# Reshaping a minibinder against a ParM/StbA family protein

The target, a ParM/StbA family protein from Oscillospiraceae: MIRQILVYPQAYAAVVPQAQAIRQNPRTFVVDIGGFTTDVLLLRGIQPDMQVCRSLELGVIPMSDGIIGRVSALHDIKIDDDHIADVIQGRSTILPDDVRETIRSTVKKSYAAGILDKLRELQVDLRATPAVFMGGGAALFRPFFEESPQVAKAEFII

The starting 73-residue minibinder: SRESMFNNLAFLLGLVERKIKDKRAVKKLKKKLKKLIRKIENNEKVDDKEAKETAKEAEDLLKKHGVDVKVKV

The site is largely helical. The target presents Pro62, Asp65, Gly66, Ile68, Gly69, Arg70, Ser72, Ala73 and Leu74, followed by loop residues Asp76 and Lys78, with Ser110 and Tyr111 nearby. The binder's first helix runs from Pro62 to Ala73, and its second covers Ser72 to Asp76.

All structures and binding outcomes here are predictions from modelling, not measurements. Each variant is built on, and compared with, the best design so far, the incumbent. Mutations are always in the binder.

## Variant 1

Glutamate goes in place of Arg18, which forms a salt bridge with target Asp65, and phenylalanine in place of Lys34, which lies against Ser72 and Ala73 and pairs with Asp76. Predicted affinity falls sharply, and no reliable pose emerges. Putting an acid opposite Asp65 is a plausible cause, though either mutation could be responsible.

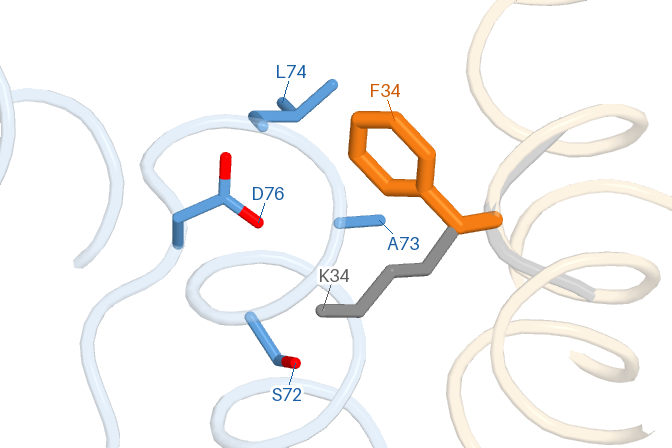
Phenylalanine in place of Lys34, overlaid on the earlier pose near Ser72, Ala73 and Asp76, with the old side chain gray, the new orange and the target blue. Dashes in these pictures mark polar contacts in a single prediction; the discussion ignores those that don't recur across predictions.

## Variant 2

Here phenylalanine stands in place of Leu15, which grazes target Asp65, and tyrosine in place of Glu17, which hydrogen-bonds to Ser72. The pair underperforms badly in silico, with no convincing docking. The rings may be too bulky for this polar edge of the site.

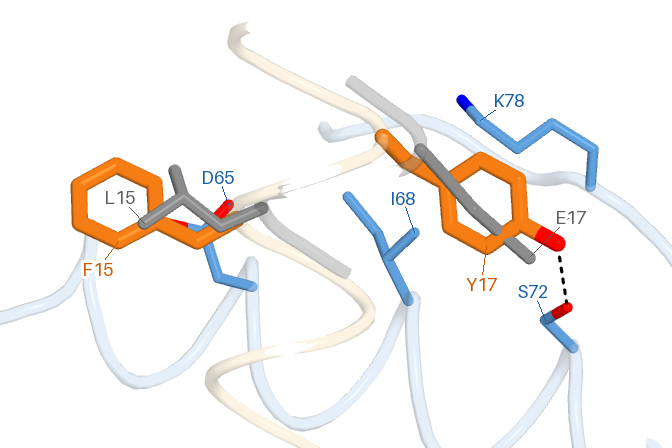
Phenylalanine at 15 and tyrosine at 17, with target Asp65, Ile68, Ser72 and Lys78.

## Variant 3

The mutations are tyrosine in place of Leu15, beside target Asp65, and arginine in place of Lys34, the partner of Asp76. They are predicted to be severely damaging, and the binder's placement becomes uncertain. Since arginine preserves the charge, suspicion leans toward the ring at 15.

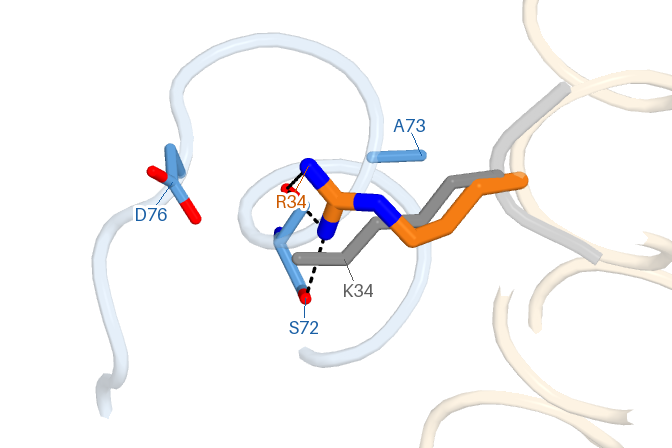
Arginine in place of Lys34, with target Ser72, Ala73 and Asp76.

## Variant 4

Lysine comes in place of Ala10, which sits against target Gly66 and Arg70, and glutamate in place of Leu15, next to Asp65. The modelled interface deteriorates drastically, leaving no trustworthy pose. Each new side chain would approach a like charge, and lysine probably lacks room where alanine fits.

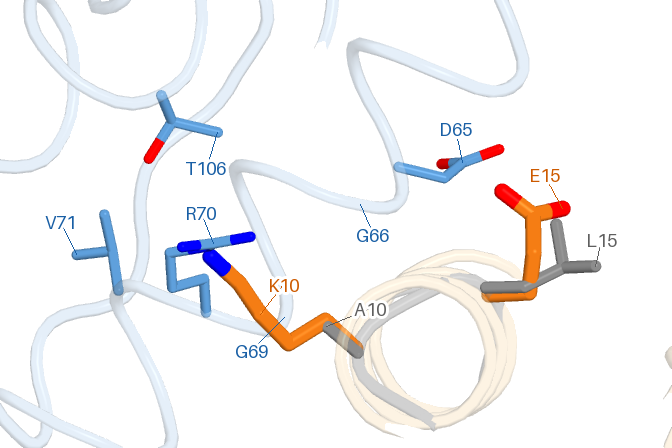
Lysine at 10 and glutamate at 15, overlaid on the earlier pose near target Asp65, Gly66, Gly69 and Arg70.

## Variant 5

This variant has tryptophan in place of Phe6, which rests on target Arg70, and glutamate in place of Arg18, the partner of Asp65. It is predicted to destabilize the complex greatly, and no dependable pose is found. Charge reversal at 18 is again suspect, although tryptophan's bulk may contribute.

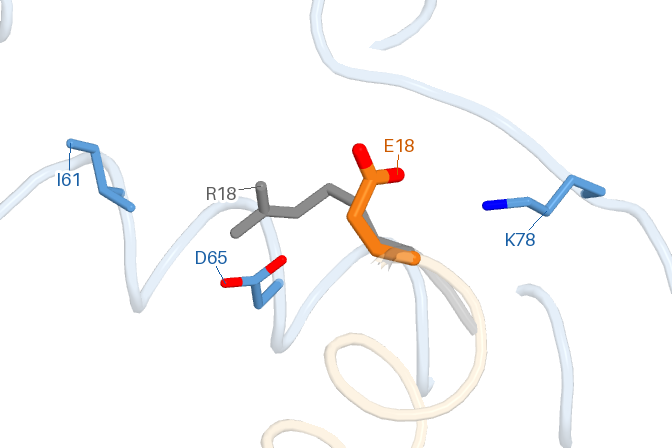
Glutamate in place of Arg18, overlaid on the earlier pose near target Ile61, Asp65 and Lys78.

## Variant 6

Serine goes in place of Gly14, which only brushes target Asp65, Ile68 and Gly69, and valine in place of Ile40, which has no persistent target contact. The mutations are predicted to be tolerated, without clear gain. Ser14 hydrogen-bonds to Asp65 and touches Ile68, while binder Glu3 picks up a salt bridge with Arg70. There seems to be room at 14, but filling it earns little. The starting design remains the incumbent.

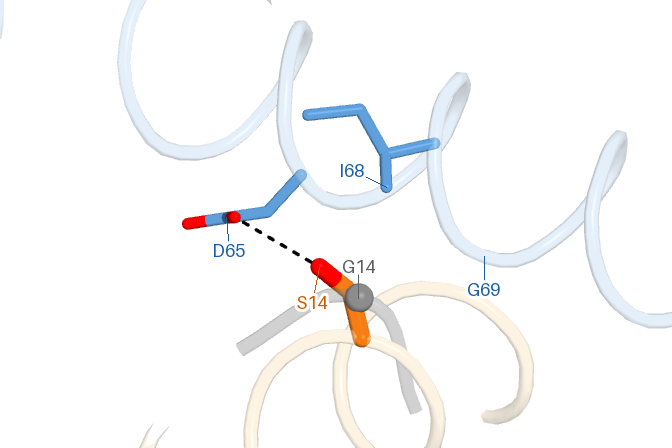
Serine in place of Gly14, with target Asp65, Ile68 and Gly69.

## Variant 7

Leucine in place of Asn7, which hydrogen-bonds to target Arg70, is paired with glutamate in place of Arg38, which bonds to the Ala73 backbone and pairs with Asp76. Predicted affinity falls steeply, and the model cannot settle on a pose. Leucine cannot make asparagine's hydrogen bond, and glutamate may repel Asp76.

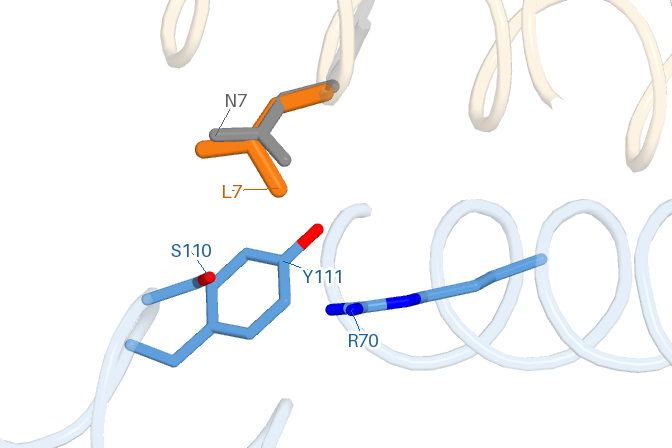
Leucine in place of Asn7, with target Arg70, Ser110 and Tyr111.

## Variant 8

Glutamine enters in place of Phe11, which lies on target Pro62 and Asp65, and aspartate in place of Glu41, which touches Leu74. This variant outperforms the starting design in silico and becomes the incumbent. Gln11 keeps the Pro62 contact but leaves Asp65, and Asp41 still meets Leu74. A polar side chain may suit Asp65's surroundings better than a ring, but the contacts do not explain the gain or assign it to either mutation.

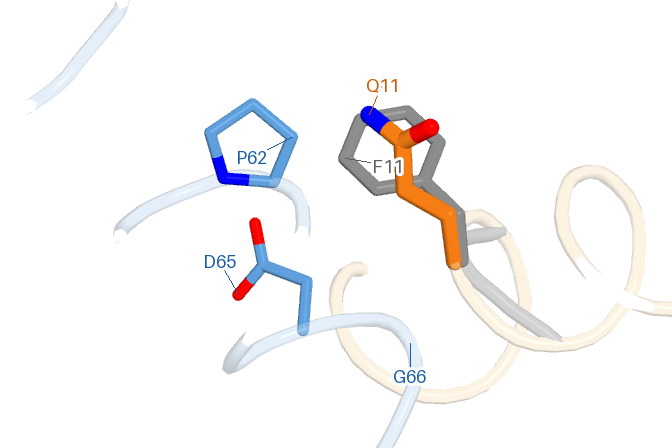
Glutamine in place of Phe11, with target Pro62, Asp65 and Gly66.

## Variant 9

Next comes aspartate in place of Phe6, which covers target Arg70, with leucine in place of Gly14, close to Asp65, Ile68 and Gly69. The modelled interface deteriorates severely, with no credible pose. Although aspartate complements Arg70 in charge, it may be too short and polar to replace the ring's packing. Leucine could add crowding.

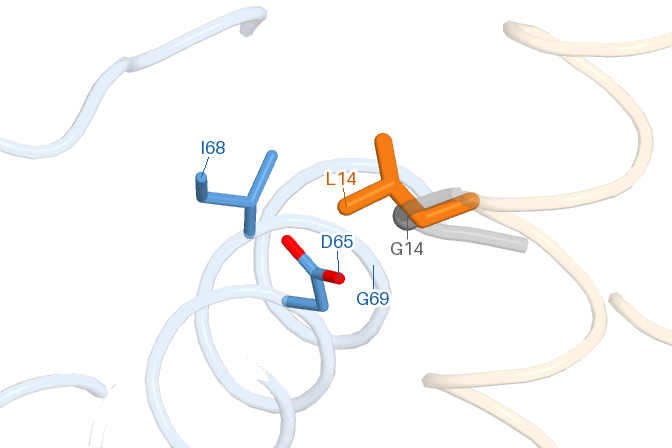
Leucine in place of Gly14, with target Asp65, Ile68 and Gly69.

## Variant 10

Glutamate stands in place of Leu13, which packs against target Gly69 and Ala73, and glutamine in place of Glu17, which hydrogen-bonds to Ser72 and, through a backbone interaction, Lys78. Predicted affinity is essentially unchanged, so the incumbent stays. Glu13 retains Gly69 and bonds to Ser72, while Gln17 keeps its own Ser72 bond and touches Lys78. Hydrogen bonding may matter more than charge at 17.

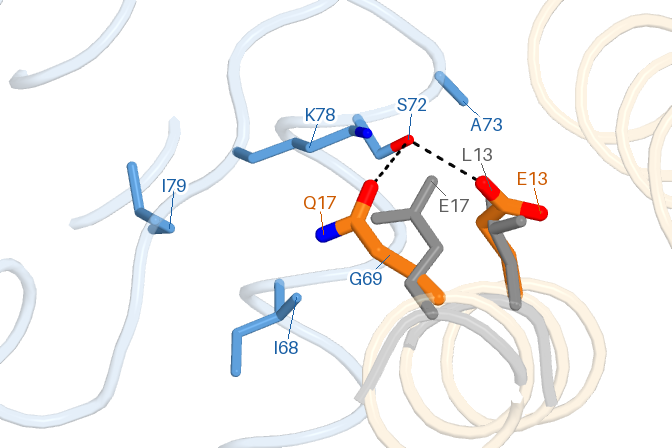
Glutamate at 13 and glutamine at 17, with target Gly69, Ser72, Ala73 and Lys78.

## Variant 11

Phenylalanine goes in place of Leu13, over target Gly69 and Ala73, and glutamine in place of Gly14, near Asp65, Ile68 and Gly69. The variant draws level with the incumbent in silico and is not kept. Phe13 extends to Ser72, and Gln14 lies against Asp65 and Ile68. Binder Leu15 loses Asp65 and Lys34 loses Ser72, which may offset the added packing.

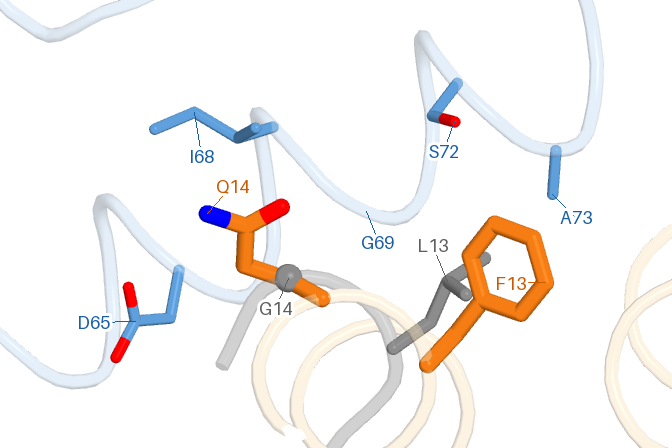
Phenylalanine at 13 and glutamine at 14, with target Asp65, Ile68, Gly69, Ser72 and Ala73.

## Variant 12

Aspartate appears in place of Asn7, the hydrogen-bond partner of target Arg70, and lysine in place of Gln11, which touches Pro62. The pair is predicted to be highly damaging, and no pose is well supported. Simple electrostatics cannot explain this, since both new charges have opposite ones nearby. Position 7 may need its neutral amide.

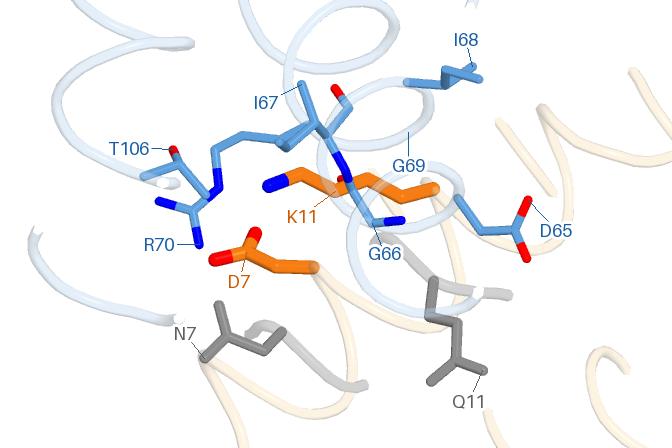
Aspartate at 7 and lysine at 11, overlaid on the earlier pose near target Asp65, Gly66, Gly69 and Arg70.

## Variant 13

The mutations are tyrosine in place of Leu13, on target Gly69 and Ala73, and leucine in place of Gly14, which skims Asp65, Ile68 and Gly69. Predicted affinity falls, though a pose survives. Tyr13 touches Ser72 and Ala73 but loses Gly69, and Leu14 meets Asp65 and Ile68. Their combined bulk may shift the helix. That Leu14 can dock at all points toward Asp6 as the larger problem in variant 9.

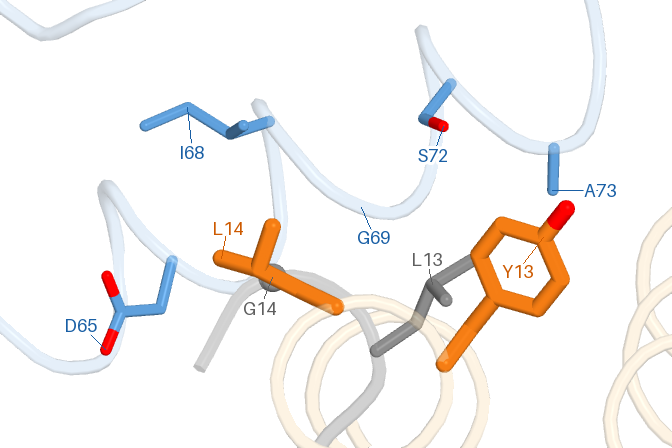
Tyrosine at 13 and leucine at 14, with target Asp65, Ile68, Gly69, Ser72 and Ala73.

## Variant 14

Glycine in place of Arg38, which engages target Asp76 and the Ala73 backbone, accompanies tryptophan in place of Asp41, on Leu74. Both together are predicted to be tolerated, and the incumbent stands. Gly38 makes no lasting contact, while Trp41 stays on Leu74. Arg38 thus looks dispensable, unless tryptophan compensates.

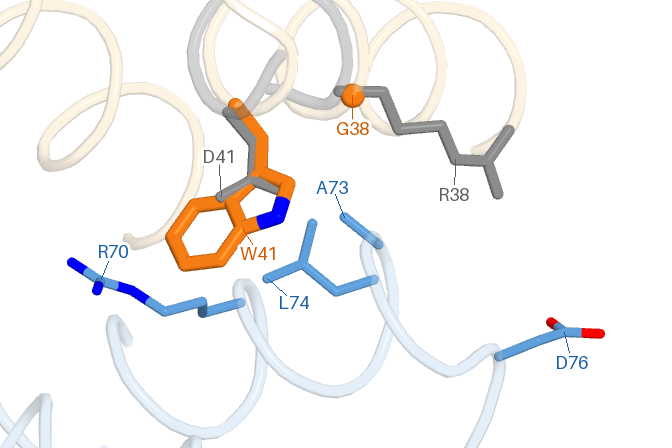
Glycine at 38 and tryptophan at 41, with target Arg70, Ala73, Leu74 and Asp76.

## Variant 15

Phenylalanine comes in place of Glu3, which hydrogen-bonds to target Ser110, and arginine in place of Gln11, on Pro62. The modelled interface holds about steady, and neither mutation is kept. Phe3 loses steady contact with the target, while Arg11 retains Pro62. Positive charge therefore seems acceptable at 11, strengthening the case against Asp7 in variant 12.

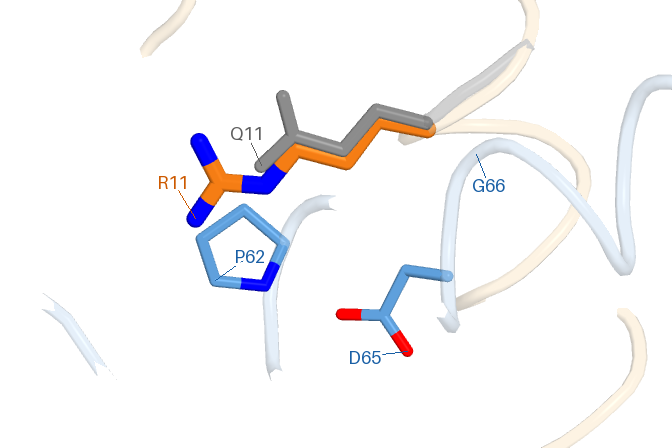
Arginine in place of Gln11, with target Pro62, Asp65 and Gly66.

## Variant 16

Methionine goes in place of Phe6, against target Arg70, and threonine in place of Lys30, which has no stable target contact. The pair is predicted to be advantageous, making this the new incumbent. Met6 stays on Arg70, Thr30 remains off the interface, and binder Glu3 gains packing against Ser110. Lys34 and Arg38 both lose their salt bridges with Asp76. Flexible methionine may fit along Arg70 better than a ring, though an indirect effect of Thr30 is also possible.

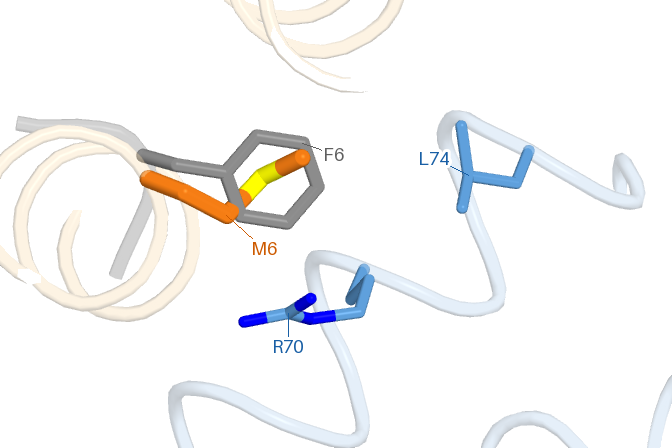
Methionine in place of Phe6, with target Arg70 and Leu74.

## Variant 17

Lysine stands in place of Glu3, which engages target Arg70 and Ser110, and glycine in place of Ala10, against Gly66 and Arg70. Predicted affinity hardly moves, and the incumbent is retained. Lys3 bonds to the target's Lys109 backbone, Gly10 only skims the helix, and binder Lys34 regains Asp76. Position 3 appears adaptable, and position 10 seems able to shrink.

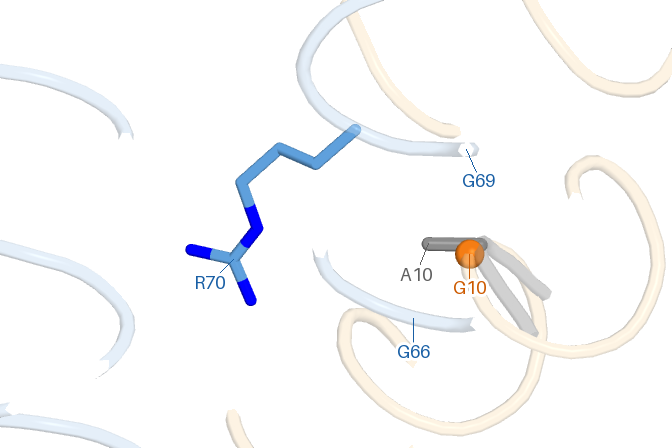
Glycine in place of Ala10, with target Gly66, Gly69 and Arg70.

## What the target wants

The best design is variant 16: SRESMMNNLAQLLGLVERKIKDKRAVKKLTKKLKKLIRKIDNNEKVDDKEAKETAKEAEDLLKKHGVDVKVKV

It carries Met6, Gln11, Thr30 and Asp41, outperforms the starting design in silico, and has a confidently modelled interface.

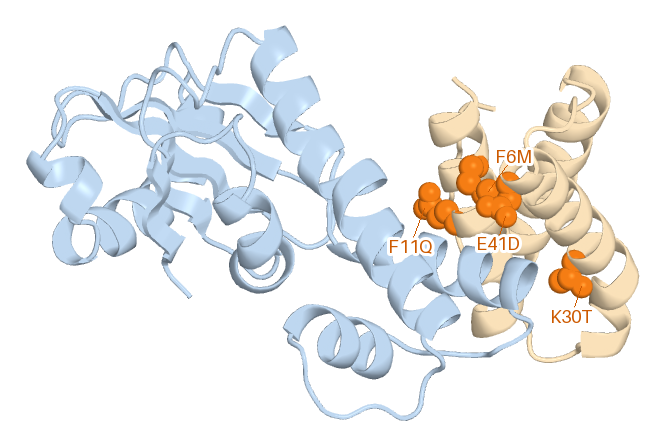
The final complex, with the target pale blue, the binder pale orange and side chains that differ from the start as orange spheres.

Because mutations came in pairs, single-position preferences remain inferences. The predictions favor a first helix lying close along the target's Gly66 and Gly69, with a small residue at binder position 10. Around Arg70 they favor a moderately sized hydrophobe at 6 and asparagine at 7. Glutamine suits 11 beside Pro62, a hydrogen-bonding residue suits 17 beside Ser72, and arginine at 18 complements Asp65. Leucine at 15 is worth keeping, since every replacement belongs to a variant with a large predicted loss.

On the second helix, Lys34, Ile37 and Arg38 meet target Ala73, and position 41 meets Leu74, but salt bridges to Asp76 appear optional. Positions 3, 13, 14 and 41 allow some variety. The predictions argue against acids at 6, 7, 15, 18 or 38, a long side chain at 10, rings at 15 or 17, and tyrosine at 13 combined with leucine at 14.